# Reading a nanobody interface, change by change

The target, a cation transporter from Pseudomonas (possibly a single domain): MNIQDLTKHVKDQAVRELDLISMEGGSYVLHAKLDGKSVPVEDSSGKTLHVASVEEARKVLSSVSDVKLFMTQAVAHDEMVGLDDVRAQSSRHEIPLRSSL

The starting binder, a 122-residue nanobody: EVQLQASGGGFVQPGGSLRLSCAASGALSNVVYMGWFRQAPGKEREFVSAIFGSDDSDHYYADSVKGRFTISRDNSKNTVYLQMNSLRAEDTATYYCAWLLYSEGRGYYAYWGQGTQVTVSS

In silico complex, binder last:
């Protein structure tokens, strides 16, 4: 979905949560939770939205309000060996949608 | 289950070119992206480039490599490439490939390859 679709789904309360998926080194991808599914957010050209920082993500989301933003760190697969699914899920944390200044 | 093998590093003069390869073995599903990262001695790992989903034109480059590096893939070989042109001393690093995946039970997780050294010096 693009940002215009996202704004509509947020106003309709169909999307309530966003995940900013991070990997080490400044790689962030934005996904929306729609009907329990993780759906990629795209730019206006239909390309996957990828940004280099949380602040860039916030700028892209400047027209979007009343939604929770979560930082979700991707877990390296070798770190998951011998771990419960609960530990893998604990990498998700809410962050403010807007920066303080 | 899945192993990534990065190759193609070496020594090159400034202005030269190298092509890195990252081949995946094993079954892969729900791939978010295939990407390249690098780490120079004494520095933090940094993102270089990624190619997304099934659309070869859906890609991203860090500003430091735009116009010089080209990411591509060959799905028949489960391989992603990084063509590096106009190399500079600042590009000297260990280069890592990574595949970002999603599953409903695990969430978001990654496979990381072994690094391949790229050294740019006169």
């Amino acid at each position: 979905m693009n940002i215009q679709d996202l704004t509509k789904h947020v106003k309709d309360q169909a999307v309530r949560e966003l995940d900013l998926i991070s990997m080490e080194g400044g790689s962030y991808v934005l996904h929306a939770k729609l009907d329990g599914k993780s759906v990629p957010v795209e730019d206006s050209s239909g390309k996957t939205l990828h940004v280099a920082s949380v602040e860039e993500a916030r700028k892209v989301l400047s027209s979007v309000s009343d939604v929770k933003l979560f930082m979700t760190q991707a877990v390296a697969h070798d770190e998951m060996v011998g771990l419960d699914d609960v530990r893998a899920q604990s990498s998700r944390h809410e962050i403010p949608l807007r920066s303080s200044l | 289950e899945v192993q990534l093998q990065a190759s193609g590093g070496g020594f090159v003069q400034p202005g030269g070119s190298l092509r890195l390869s990252c081949a995946a073995s094993g079954a892969l599903s729900n791939v978010v992206y295939m990407g390249w990262f690098r780490q120079a001695p004494g520095k933090e790992r940094e993102f270089v480039s990624a190619i997304f989903g099934s659309d070869d034109s859906d890609h991203y480059y860090a500003d430091s490599v735009k116009g010089r590096f080209t990411i591509s893939r060959d799905n028949s070989k489960n391989t992603v490439y990084l063509q590096m042109n106009s190399l500079r001393a600042e590009d000297t690093a260990t280069y890592y490939c990574a595949w970002l995946l999603y599953s409903e039970g695990r969430g978001y997780y990654a496979y990381w390859g072994q690094g391949t050294q790229v050294t740019v010096s006169s």

The site spans target strands bearing the hydrophobic I21, M23 and V29, together with neighboring loops. The binder's CDR1 and framework cover target M23, CDR2 meets target K47, T48 and H50, and CDR3 runs alongside target T72 to M80. Numbering is sequential along each chain and follows no antibody scheme.

All structures and binding effects here come from computation rather than measurement. Each trial is built on, and compared with, the parent: the best design so far.

## Trial 1

What happens when CDR3 takes two prolines, L100P and Y108P?

Prediction: The pair is very damaging, and no reliable pose emerges. In the parent, L100 rests on target M23, while Y108 packs against target I21, T72 and A74 and pairs its backbone with target V75. Proline restricts the backbone and lacks an amide hydrogen, so either change could disrupt the loop.

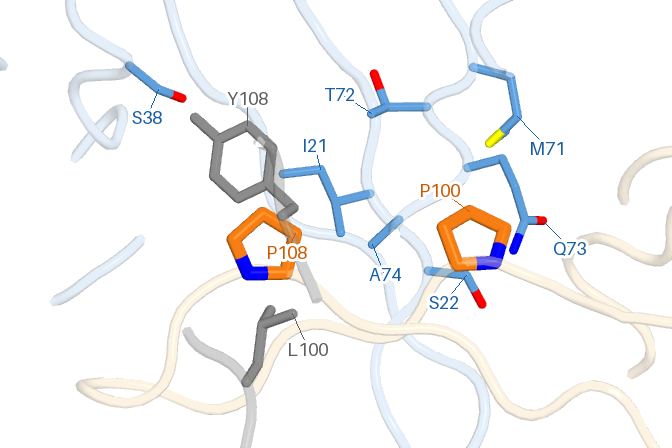
L100P and Y108P near target I21, S38, T72 and A74, with old side chains gray, new ones orange and target residues blue. In every panel, a dashed line is a polar contact in that particular model; a bond that most other predictions lack is treated as absent in the text.

## Trial 2

How does Y108T, which keeps a hydroxyl but removes the ring, fare?

Prediction: Affinity falls steeply. Tyrosine's hydrogen bonds to target H31 and S38 disappear, and of its packing partners only T72 remains. The binder shifts, with a backbone hydrogen bond to target S90 and binder W112 against target A76. Threonine is probably too small to cover this surface.

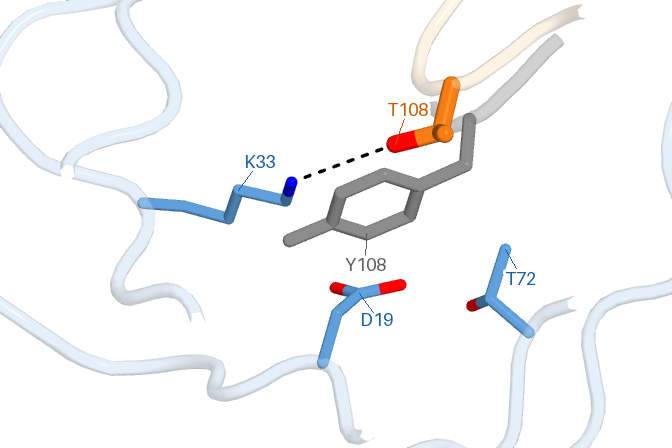
Y108T near target D19, K33 and T72, with the old binder overlaid on the new pose.

## Trial 3

What does V32P do in CDR1?

Prediction: It ranks far lower, with no dependable pose. Valine only grazes target V29 and H31, so lost contacts explain little. Proline may instead distort the loop that positions binder Y33.

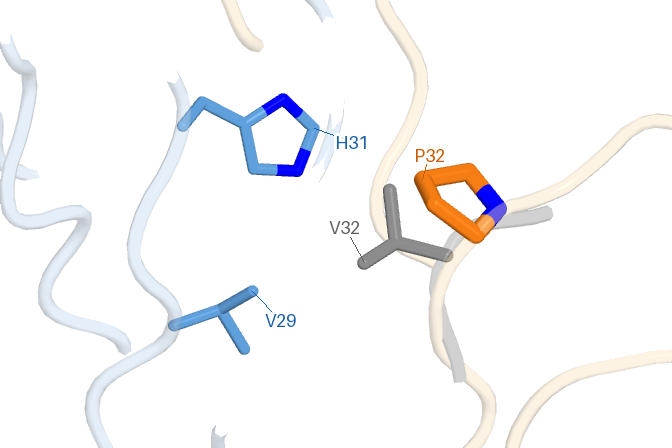
V32P beside target V29 and H31.

## Trial 4

What if Y33E in CDR1 accompanies Y108F in CDR3?

Prediction: Binding is weaker in silico. Position 33 keeps target M23 but loses packing on V29 and a hydrogen bond to S27. F108 lies against target D19, I21, H31 and T72, and binder R45 gains a salt bridge to target E24. A charge beside methionine could be costly, though this trial alone cannot separate the changes.

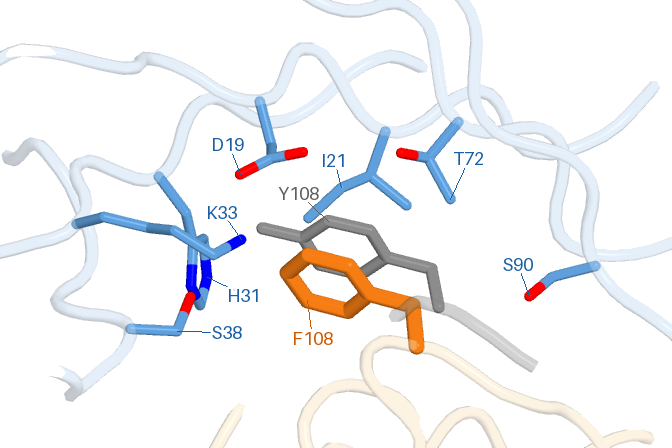
Y108F among target D19, I21, H31 and T72, with the old binder overlaid on the new pose.

## Trial 5

How do aliphatic side chains, Y33V in CDR1 and F52L in CDR2, compare with rings?

Prediction: They underperform badly in silico. V33 scarcely reaches target M23, and as the binder moves, position 52 trades target T48 and H50 for M23 and V29. The smaller pair may leave the site poorly filled.

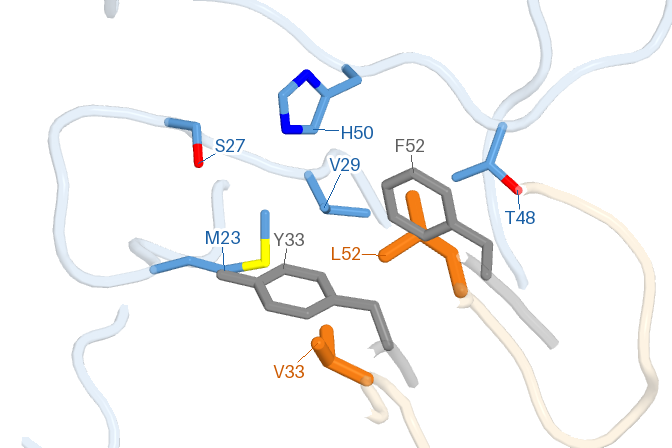
Y33V and F52L with target M23, V29, T48 and H50.

## Trial 6

What follows from pairing L100P with G105W in CDR3?

Prediction: The variant ranks far lower and cannot be placed reliably. The parent's L100 contacts target M23, while G105 only brushes target D85. Proline at 100 is again a suspect, but replacing flexible glycine with bulky tryptophan could also strain the loop.

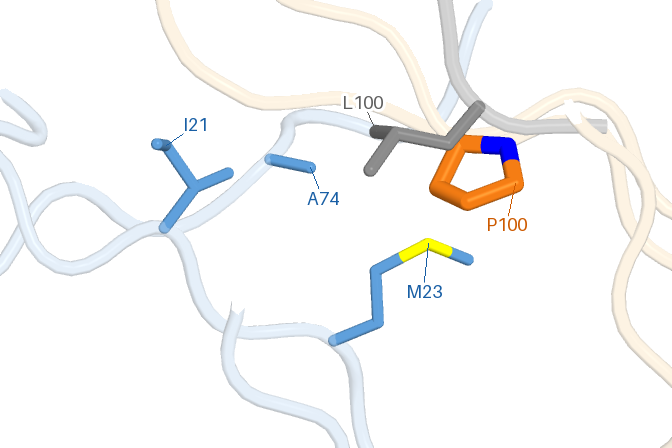
L100P near target I21, M23 and A74, with the variant overlaid on the parent's pose.

## Trial 7

Where do D58P in CDR2 and Y109Q in CDR3 lead?

Prediction: Computed affinity falls sharply. D58 packs against target K47 and T48 and hydrogen-bonds to the latter; proline holds neither. The pose moves, and binder F52 loses target T48 and H50. Q109 gives up target M80 for V75 and a hydrogen bond to H77. Losing the CDR2 anchor is a plausible, unisolated cause.

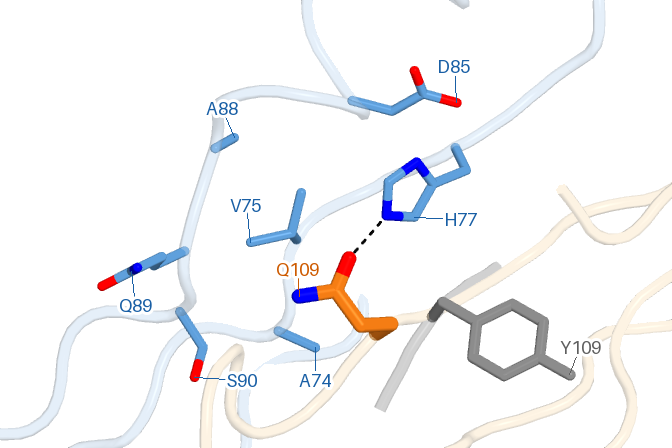
Y109Q near target A74, V75 and H77.

## Trial 8

What does Y108F do by itself?

Prediction: It is advantageous and becomes the parent. Without the hydroxyl, hydrogen bonds to target H31 and S38 vanish, but the ring packs against target D19, I21, S38 and T72. Its backbone bonds to target S90 instead of V75, and binder R45 gains a salt bridge to target E24. The ring apparently matters more than the hydroxyl, and the loss in trial 4 now points to Y33E.

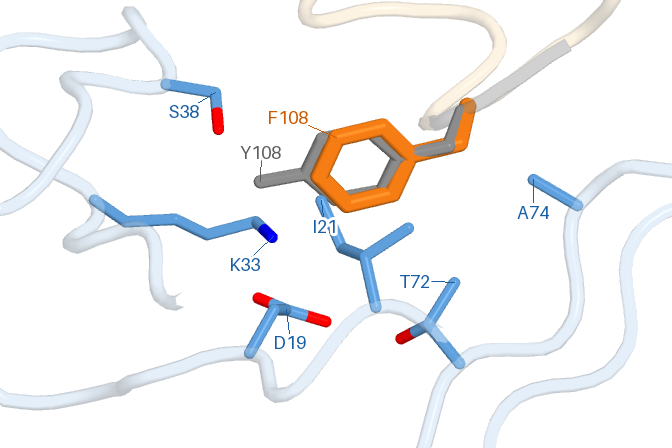
Y108F among target D19, I21, S38 and T72, with the old binder overlaid on the new pose.

## Trial 9

With F108 in place, what comes of Y33F in CDR1 and A110I in CDR3?

Prediction: The pair outperforms the parent in silico, and both changes carry forward. The parent's Y33 packs only on target M23, its hydroxyl no longer bonded to the target; F33 keeps M23 and adds A74. I110 retains alanine's backbone hydrogen bond to target A88. A nonpolar ring plausibly suits methionine and alanine, but either change could supply the gain.

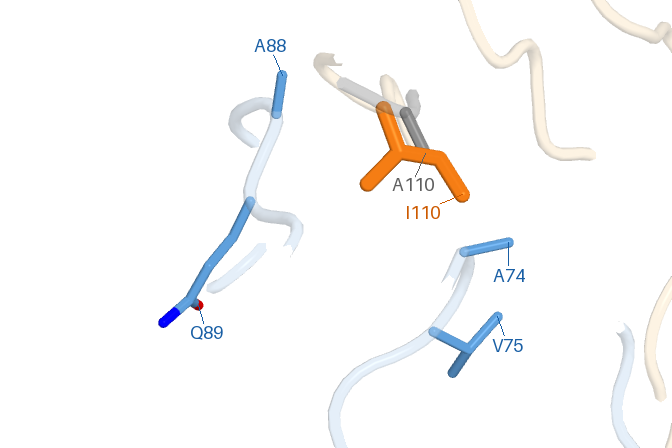
A110I near target A74, V75, A88 and Q89.

## Trial 10

What if CDR3 takes the smaller side chains of F108T and I110V?

Prediction: Modelled binding is much weaker. T108 makes a backbone hydrogen bond to target S90 but loses all the ring's packing, and V110 loses the backbone bond to target A88. Trial 2 suggests that the missing ring could suffice to explain this.

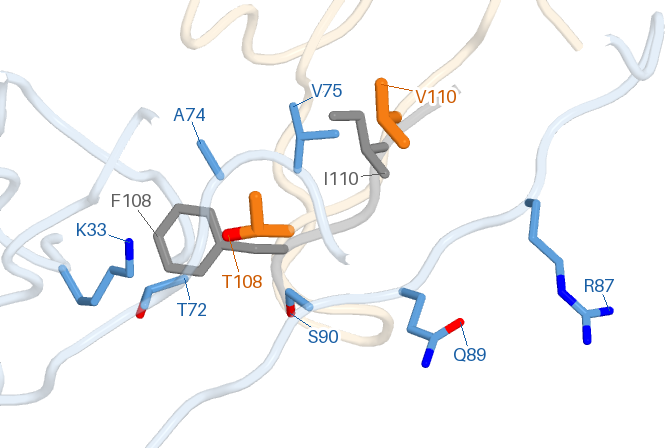
F108T and I110V near target K33, T72, R87 and S90.

## Trial 11

How do two leucines, S57L in CDR2 and F108L in CDR3, perform?

Prediction: They rank far lower, leaving the pose uncertain. The parent's S57 has a backbone hydrogen bond with target K47, and F108 covers the patch around target I21. Leucine is hydrophobic but may not replace a flat ring; S57L could also contribute.

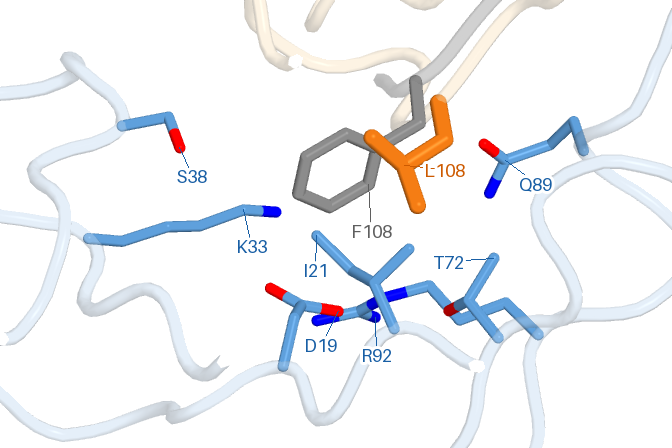
F108L among target D19, I21, S38 and T72.

## Trial 12

What is the effect of D58Y in CDR2 with Y102M in CDR3?

Prediction: It is severely damaging, and no convincing complex forms. Tyrosine is probably too long to reproduce aspartate's hydrogen bonds to target T48, while methionine lacks the ring that Y102 lays against target K33, K37 and S38. Either could be responsible.

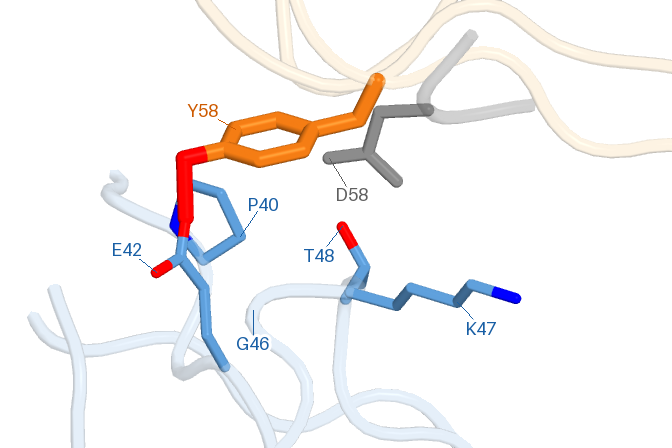
D58Y near target E42, K47 and T48.

## Trial 13

How does CDR1 respond to the larger N30Y and F33W?

Prediction: Computed affinity falls a long way, with no trustworthy pose. The parent's N30 hydrogen-bonds to the backbone of target S38, and F33 fits against target M23 and A74. Extra bulk at either position may crowd the interface.

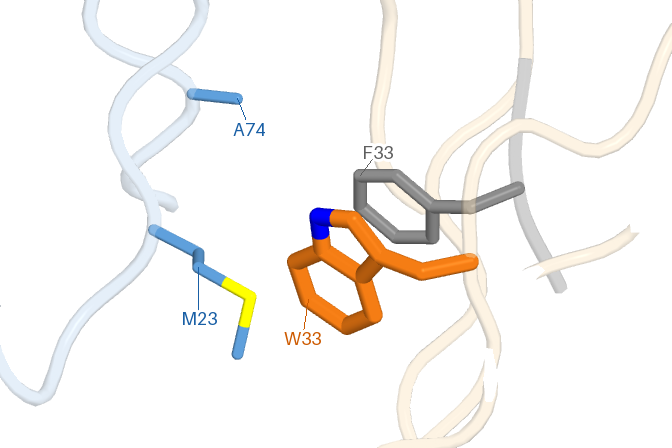
F33W beside target M23 and A74.

## Trial 14

What about F33E in CDR1 together with I110P in CDR3?

Prediction: The variant underperforms heavily in silico, and its placement is unresolved. Glutamate brings charge to target M23 and A74, while proline may disrupt the backbone pairing with target A88. Both are plausible costs.

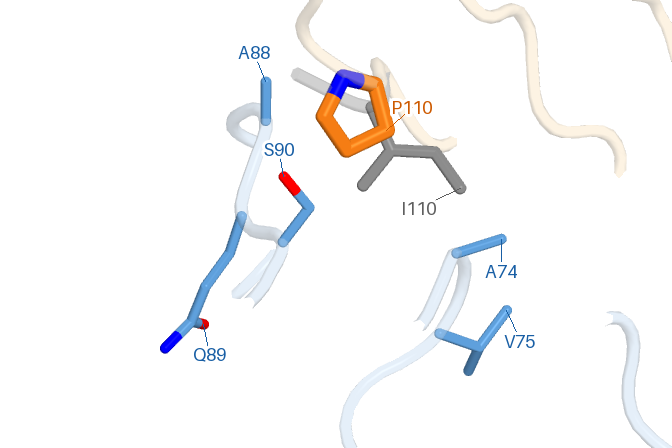
I110P near target V75, A88 and Q89, with the variant overlaid on the parent's pose.

## Trial 15

What results when S57L in CDR2 joins Y102R in CDR3?

Prediction: Expected binding is far weaker. L57 loses the backbone hydrogen bond with target K47. Binder R102 and R106 gain salt bridges to target D19 and E17, respectively, but both sit near the positive target R92. Binder N30 and E104 also lose their bond to target S38 and packing on target G36. Repulsion and lost contacts may outweigh the new bridges.

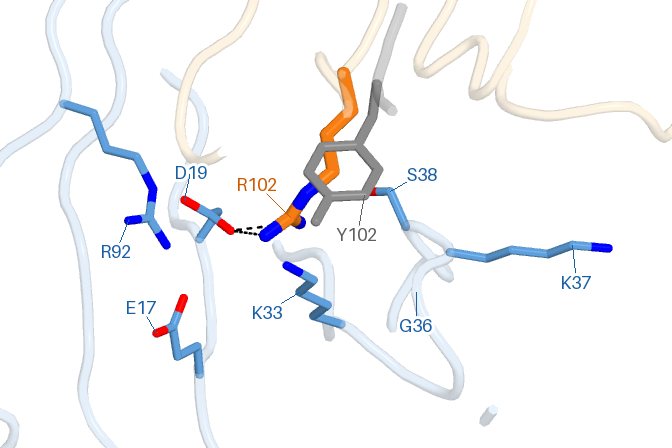
Y102R among target D19, K33, S38 and R92.

## Trial 16

How does shrinking one side chain, D58A, while enlarging another, Y102W, turn out?

Prediction: The design ranks much lower. W102 keeps tyrosine's partners and adds target R92, but A58 loses the hydrogen bonds to target T48. The binder shifts, pulling its F52 off target T48 and H50 and its F108 off target S38. The resemblance to trial 7 suggests that D58 holds CDR2 in place.

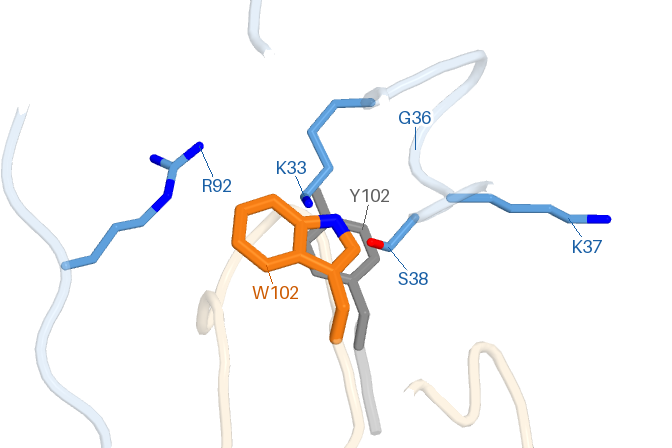
Y102W beside target K33, K37, S38 and R92.

## Trial 17

What if F108Y restores the hydroxyl, alongside Y109T in CDR3?

Prediction: The pair is tolerated, ranking about level, so the parent stays. Y108 keeps the ring's packing, adds target K33 and hydrogen-bonds to target S38. T109 meets target R87 where tyrosine only skimmed A88 and S90, and binder E1 forms a salt bridge with that arginine. The extra contacts bring no evident net gain.

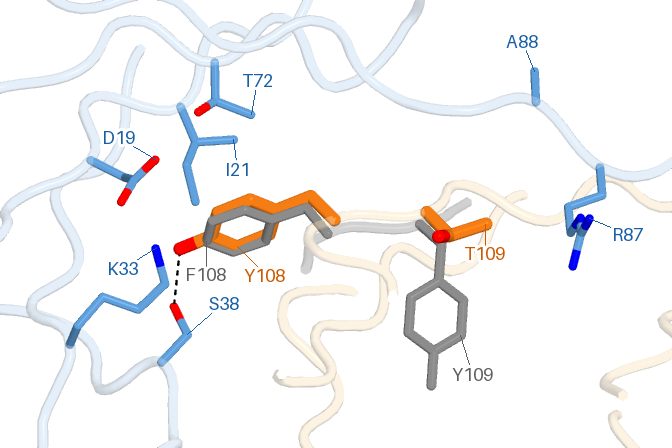
F108Y and Y109T with target I21, K33, S38, T72 and R87.

## Trial 18

What do N30K and F33L do in CDR1?

Prediction: They are strongly damaging. K30 loses asparagine's hold on target S38, and L33 keeps target M23 but not A74. The binder repositions: its F47 leaves target M23 for G25, S27 and H50, and its F37 loses target V75. Either original residue may help set the binding orientation.

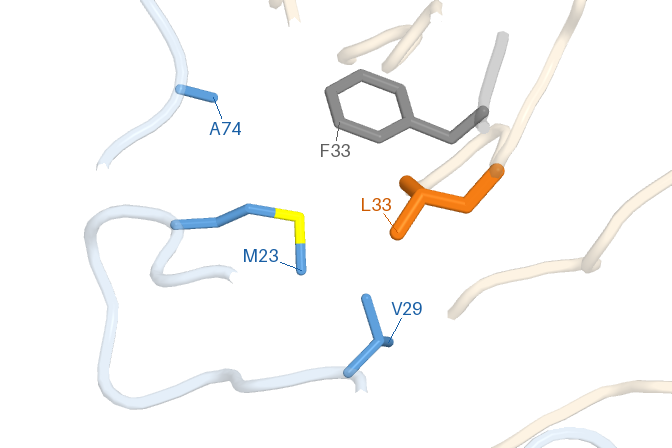
F33L near target M23, V29 and A74.

## Trial 19

How do S29D and V31I, also in CDR1, affect the design?

Prediction: Computed affinity rises, and both changes are kept. Neither position touches the target consistently before or after, so their contacts do not explain the gain. They flank binder N30 and might influence the loop's shape.

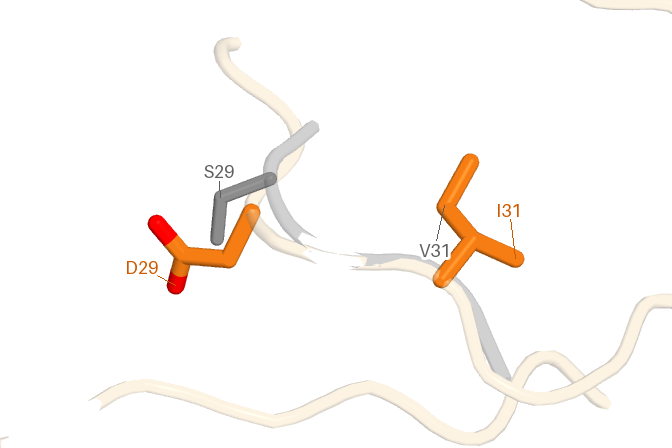
S29D and V31I, with no target residue close enough to draw.

## What this target wants

The best design combines S29D, V31I, Y33F, Y108F and A110I: EVQLQASGGGFVQPGGSLRLSCAASGALDNIVFMGWFRQAPGKEREFVSAIFGSDDSDHYYADSVKGRFTISRDNSKNTVYLQMNSLRAEDTATYYCAWLLYSEGRGFYIYWGQGTQVTVSS

It ranks far higher than the start, and its interface is predicted with confidence.

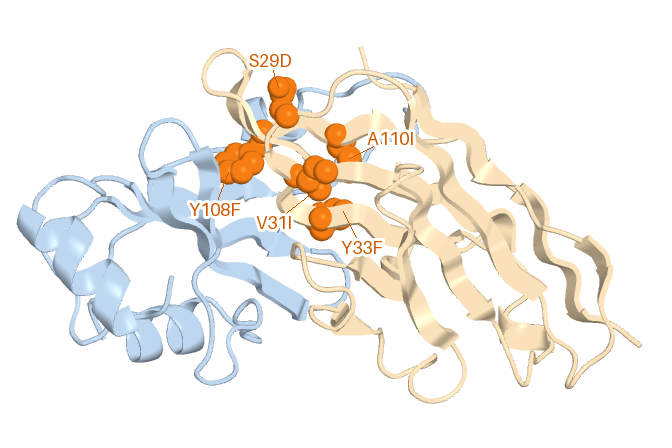
The final complex, with the target pale blue, the binder pale orange and the changed side chains as orange spheres.

The predictions favor an aromatic ring at binder position 108, against target D19, I21, S38 and T72. Phenylalanine wins the direct comparison, while tyrosine is tolerated alongside Y109T. At binder position 33, they favor phenylalanine against target M23 and A74, although its gain comes together with A110I. Binder F47 and F52 complete the hydrophobic cover over target M23, and framework F37 and W112 rest on target V75.

Around this core, the favored design keeps short polar side chains: D58 bonding to target T48, and N30 to the backbone of target S38. Binder Y102 lays its ring against target K33, K37 and S38. Further along CDR3, R106 forms a salt bridge with target D84, while the backbones of F108 and I110 pair with target Q89 and D85. Those backbone partners vary between models, so the exact pairing deserves caution.

The predictions disfavor threonine at binder position 108, glutamate at 33 and proline at 32. Evidence from paired changes also argues against prolines in CDR3, replacing D58, N30 or Y102, and making position 33 smaller or bulkier. A new salt bridge or extra contact does not by itself mean stronger predicted binding.